# Changing a helical minibinder against CutA

CutA is a bacterial divalent-cation tolerance protein. The site studied here combined two helical stretches with their adjoining loops, and was faced by helices 1 and 3 of a 71-residue minibinder. The structures and all shifts in binding came from computational prediction, and none was measured.

Target sequence: MTGINIVLTTCPSTEVAESIARKLVDEKLAACVNIISSVQSIYKWKGEVCAESECLLLIKTSVDRTEELKRMICEIHPYELPEVVVLNSTDGLKEYFEWVNNSVKREV

Starting binder: SLLRRLYDVIFDAYITYRDYRRAEEKDPAVAAALEAAHTYLVSALEASGINDKTLKRMIERLKRKLEAVRQ

Co-folded model of the target and the binder:
Amino acid sequence: MTGINIVLTTCPSTEVAESIARKLVDEKLAACVNIISSVQSIYKWKGEVCAESECLLLIKTSVDRTEELKRMICEIHPYELPEVVVLNSTDGLKEYFEWVNNSVKREV
Amino acid sequence: SLLRRLYDVIFDAYITYRDYRRAEEKDPAVAAALEAAHTYLVSALEASGINDKTLKRMIERLKRKLEAVRQ
């Protein structure tokens, strides 16, 4: 039990992706966000295969903060129905997970 | 940068709008603050010449949210 989740979401541009990432870190909802630019999203919509260039955000947070993080993403994201996927971590470097956990602790 | 700051403003406006919609009593001071934020965003974008497609769409979405509240 790591106590850490990785949350994935996609954004239409690096500008909004960076702004979202900074907001999440500033609000202590994420310890770190990796931004992977130039991701091609291929999907079928209304019978057509579509391709879009997007950015993928890899968001590291605690299990305890994940619900608030998801709500924040849904609220500020430029899409009305954003891609938001939560991955539970099963193992990793304990000291790194402690750093993540401490970085997102709520202020009382 | 100015663009980052404008994103911060629109994010905060979206969050404030959510809280306003969820409140049992609608505080008119909060509604006025949201109207002022929208006005500021439009003016700042125009004065700066920033041409960010995503931000423009988000500002327009805020306008629609505010129009729905006034209905």

## Mutant 1: Y7R, M58E

Y7R with M58E was strongly disfavored by the calculation. Y7, on binder helix 1, had rested against target E15, V16 and S19, and M58, on helix 3, against target P78. No reliable pose emerged, perhaps because charged groups suited the nonpolar valine and proline poorly.

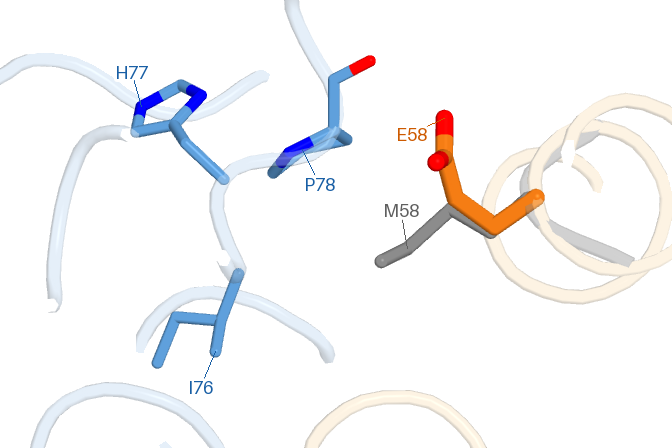
M58E laid onto the earlier pose near target I76, H77 and P78, with the old side chain gray, the new one orange and target residues blue. Here and below, any dashes link polar atoms that lie close in one sampled model; a bond that most other predictions lack is treated as absent in the text.

## Mutant 2: R4K, M58I

The modelled interaction got much weaker with R4K and M58I. On helix 1, R4 had lain against target R22 and formed a salt bridge with target D26. Lysine kept the charge but lacked arginine's flat tip, while isoleucine was stiffer than methionine. Without a dependable pose, the cause remained open.

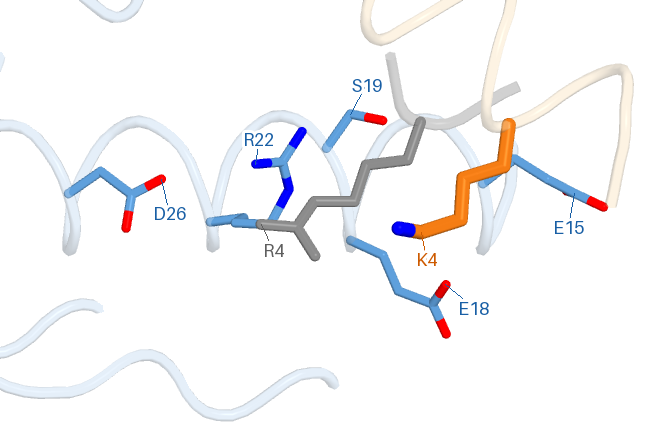
R4K near target E15, E18, S19, R22 and D26.

## Mutant 3: R4K, D12Y, Y14D

R4K, D12Y and Y14D, all on helix 1, were predicted to diminish binding sharply. Binder D12 had paired with target K23, and Y14 had leaned on target E75. The mutant could not be placed reliably; it may have suffered from removing one useful acid and putting another beside a glutamate.

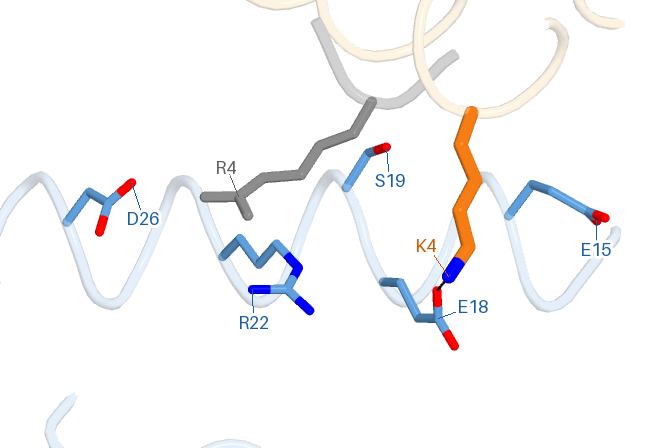
R4K beside target E15, E18, S19, R22 and D26.

## Mutant 4: T54W, R61I

The calculation favored T54W with R61I, both on helix 3, and this became the running best. Threonine had touched target V16 and P78; tryptophan covered P12, P78 and Y79. Isoleucine gave up arginine's hydrogen bonds to the target backbone at H77 and P78, while binder D8 gained one to target S19. The broad ring may have compensated, though the changes were not separated.

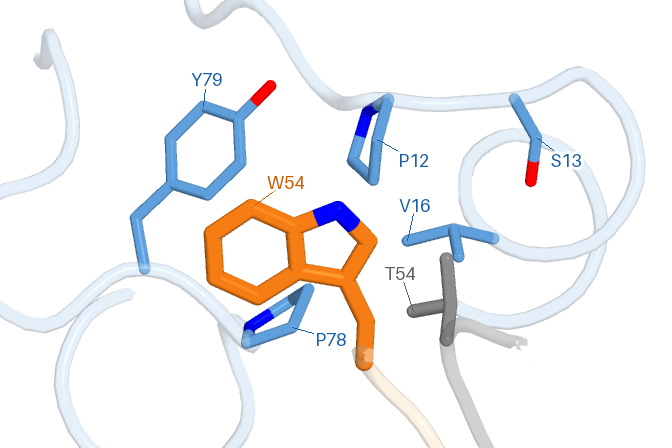
T54W among target P12, S13, V16, P78 and Y79.

## Mutant 5: I15Q, V69L

Predicted binding fell steeply with I15Q and V69L. I15, on helix 1, had nestled against target K23, M72 and I76, whereas V69, on helix 3, had no lasting contact. No trustworthy pose was found, and a polar amide on that greasy patch seemed the likelier cause.

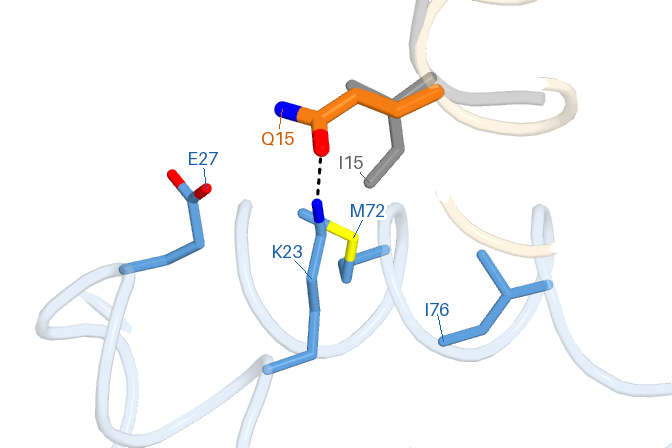
I15Q near target K23, E27, M72 and I76.

## Mutant 6: F11I, R18H

F11I and R18H, on helix 1, were predicted to boost binding and were carried forward. Isoleucine kept phenylalanine's contacts with target S19, I20 and I76 and added K23. Histidine stayed against target E75, which gained a salt bridge from binder R22. The smaller side chains perhaps let the helix settle more comfortably.

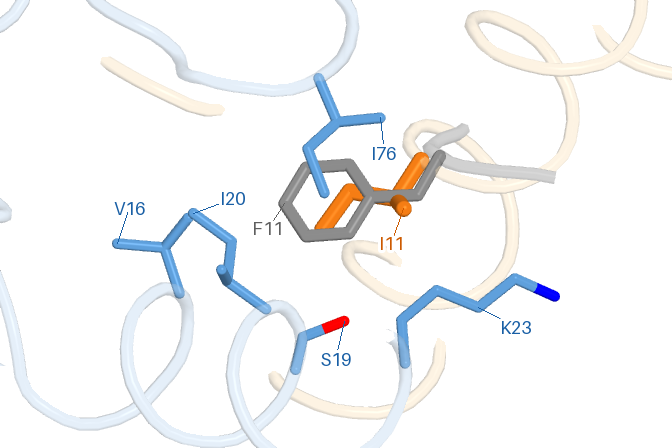
F11I among target V16, S19, I20, K23 and I76.

## Mutant 7: I11L, Y14Q

With I11L and Y14Q, the modelled interaction got weaker. Leucine touched the same target residues as isoleucine, and glutamine met target I76 as tyrosine had. Binder D8 lost its hydrogen bonds to target S19, hinting at a shifted fit, but the contacts offered no clear explanation.

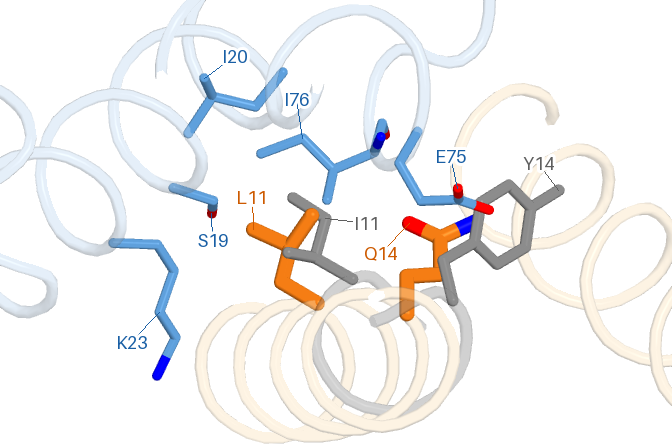
I11L and Y14Q near target S19, I20, K23, E75 and I76.

## Mutant 8: L3P, I11E

L3P with I11E was heavily disfavored by the calculation, leaving no credible pose. L3, near the start of helix 1, had touched target E15. Proline could have disturbed that turn, and glutamate at binder position 11 would have pressed a charge against target I20 and I76.

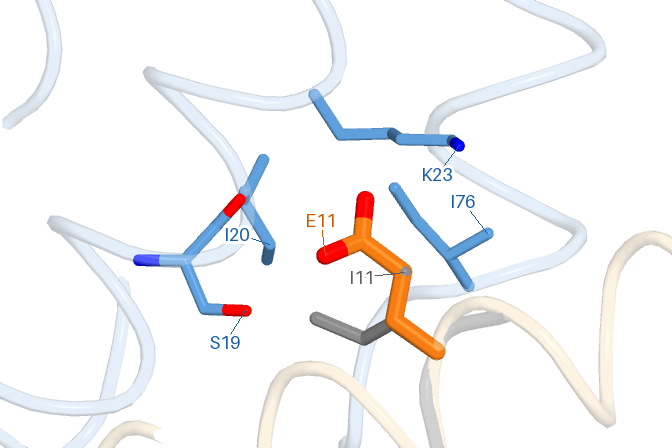
I11E laid onto the earlier pose near target S19, I20, K23 and I76.

## Mutant 9: W54T, I61R, K65Q

W54T, I61R and K65Q, on helix 3, strengthened the modelled interaction and gave the next running best. The first two restored starting residues. Threonine kept target P12 and P78 but released Y79, and arginine regained the backbone hydrogen bond to target H77 and lay against E80. Binder R64 also formed a salt bridge with target E80, while position 65 had no steady contact before or after. With I11 and H18 present, these polar links may have outweighed the tryptophan's coverage.

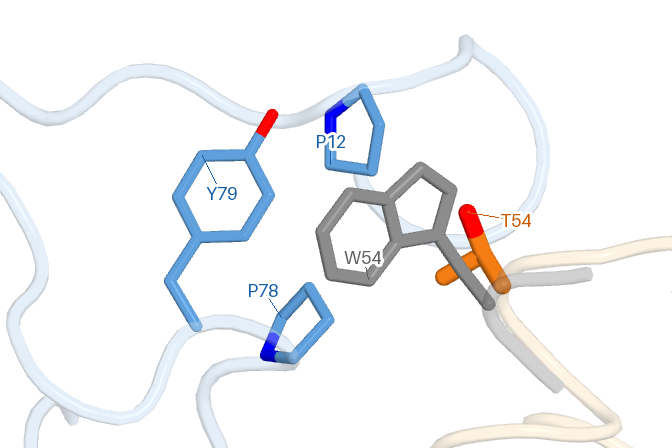
W54T beside target P12, P78 and Y79.

## Mutant 10: D12W, Y14F, I15F

D12W, Y14F and I15F were predicted to diminish binding. Tryptophan only grazed target K23, where aspartate had made a salt bridge. Binder F14 kept target I76 but lost E75, and binder R22 lost its bridge to that glutamate. F15 reached further, to target E27 and L29, but the extra packing apparently did not repay the polar losses.

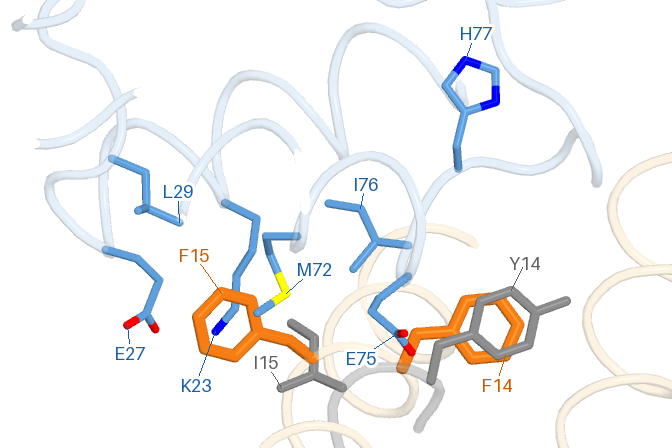
I15F and Y14F among target K23, E27, L29, M72, E75, I76 and H77.

## Mutant 11: Y14V, R22N

The calculation disfavored Y14V with R22N, both on helix 1. Valine reached target I76 but no longer E75. Asparagine at binder position 22 removed a possible repulsion from target R71, along with the salt bridge to E75. Loosening both holds on that glutamate probably mattered more.

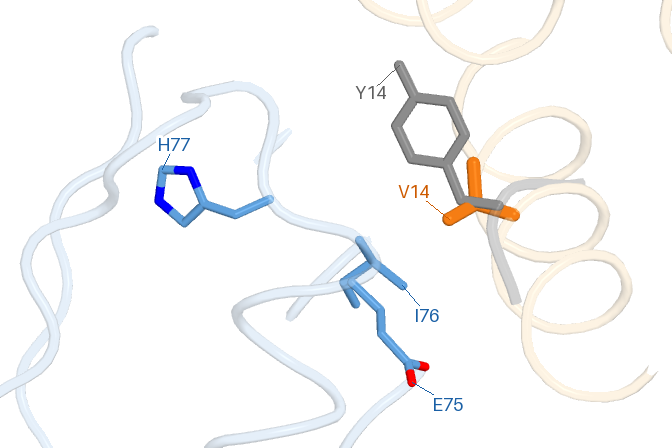
Y14V near target E75, I76 and H77.

## Mutant 12: H18Y, M58L

H18Y and M58L made the modelled interaction far weaker. The new residues still met target E75 and P78, respectively. However, binder Y14 and R22 both lost E75, and binder R21 took over the salt bridge. The larger ring may have displaced its neighbors, though the contacts hardly explained so large a drop.

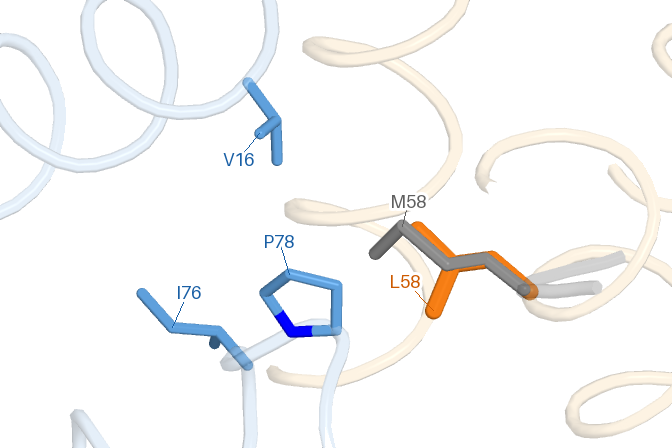
M58L near target V16, I76 and P78.

## Mutant 13: D8P, Y14D

Predicted binding declined with D8P and Y14D. Proline, within helix 1, gave up the hydrogen bond to target S19 and could have strained the backbone. Aspartate at binder position 14 kept target I76 but lost E75, whose charge may have repelled it.

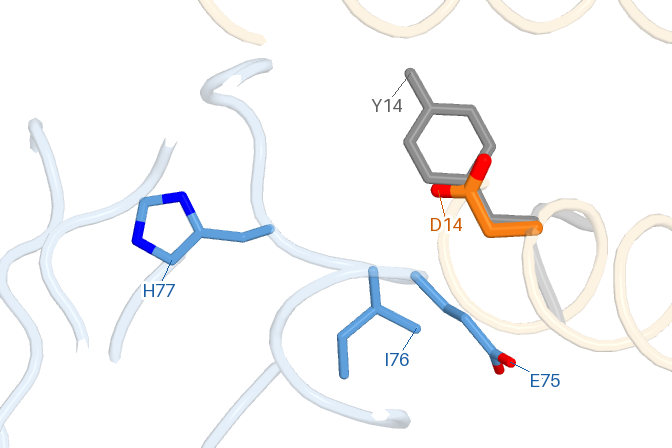
Y14D near target E75, I76 and H77.

## Mutant 14: R4K, Y14F, H18L

R4K, Y14F and H18L were strongly disfavored, and the model settled on no convincing pose. Binder R4 had by then merely sat near the like-charged target R22. Y14 and H18 had both touched target E75, so stripping away their polar groups plausibly left it poorly accommodated.

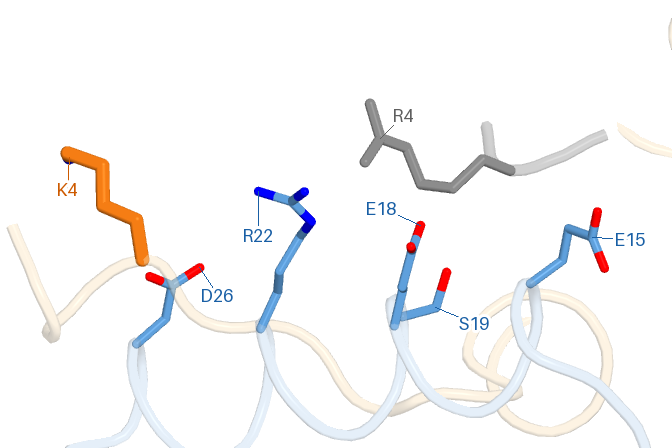
R4K laid onto the earlier pose near target E15, E18, S19, R22 and D26.

## Mutant 15: Y14A, N51D

Y14A with N51D was predicted to diminish binding greatly. Alanine kept target I76 but lost E75; binder I15 also slipped off I76, and the salt bridge from binder R22 disappeared. Position 51, in a binder loop, had no steady contact either way. The tyrosine may have braced its neighbors, although the added charge could also have mattered.

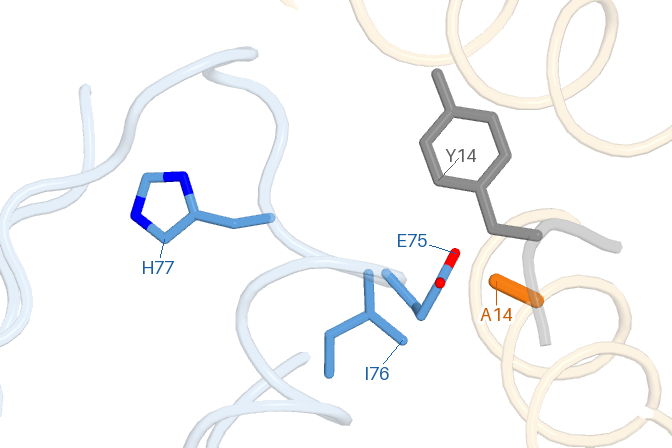
Y14A near target E75, I76 and H77.

## Mutant 16: D8G, I15V

D8G and I15V left predicted binding essentially unchanged and were not kept. Glycine lost the hydrogen bond to target S19, and valine held target M72 but let go of K23 and I76. Those contacts therefore looked dispensable, at least in this combination.

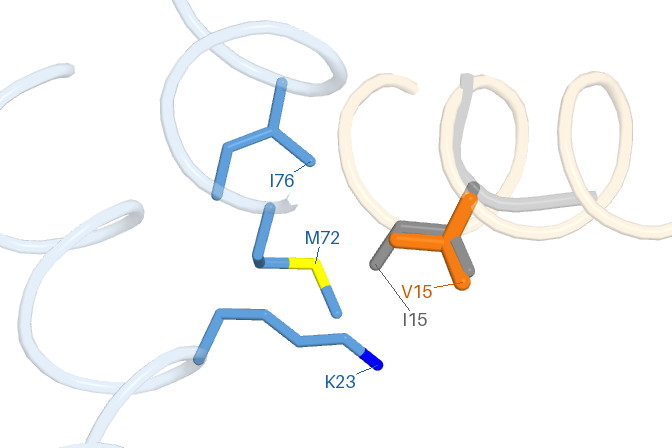
I15V near target K23, M72 and I76.

## Mutant 17: R4K, R61Q

The modelled interaction weakened with R4K and R61Q. Lysine exchanged an approach to target R22 for a salt bridge with E18, and binder D8 paired with that arginine. Glutamine, however, lost target H77 and E80, and binder R64 lost its bridge to E80. The gains on helix 1 apparently fell short of the losses on helix 3.

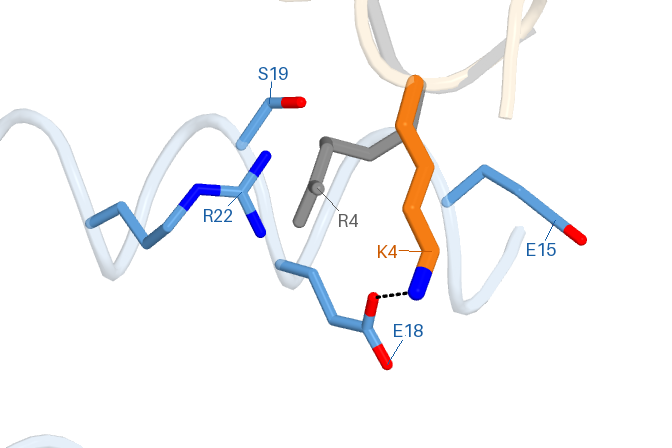
R4K near target E15, E18, S19 and R22.

## What the predictions favored

Mutant 9 was the best overall. It differed from the start by F11I, R18H and K65Q, and had a confidently modelled interface with much stronger predicted binding.

Final binder: SLLRRLYDVIIDAYITYHDYRRAEEKDPAVAAALEAAHTYLVSALEASGINDKTLKRMIERLKRQLEAVRQ

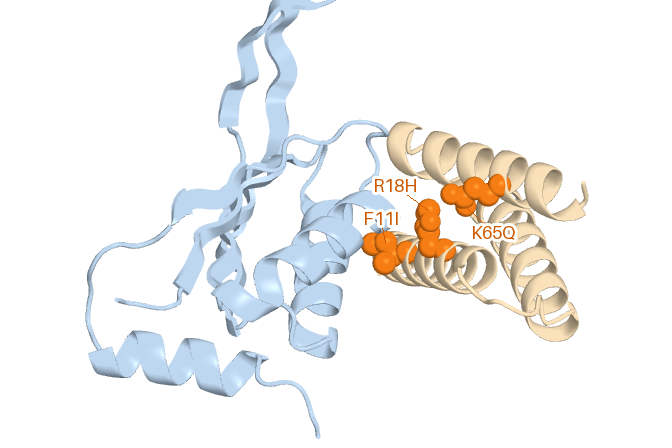
The final complex, with the target pale blue, the binder pale orange and side chains that differ from the start as orange spheres.

Changes always came in groups, so each preference was an inference. The predictions favored a compact hydrophobic center, with binder I11 on target I20 and I76, and isoleucine or valine at binder position 15 on target M72. Binder Y7 covered target V16, and M58 rested on target P78.

Around that center, they favored polar partners: binder Y14, H18 and R22 at target E75, binder D12 at target K23, and binder R61 and R64 along the target loop from H77 to E80. They argued against charges or amides in the center, prolines in helix 1, and extra bulk at the cost of salt bridges. Every mutant that replaced binder R4, Y14 or M58 was disfavored, even when the replacement looked conservative.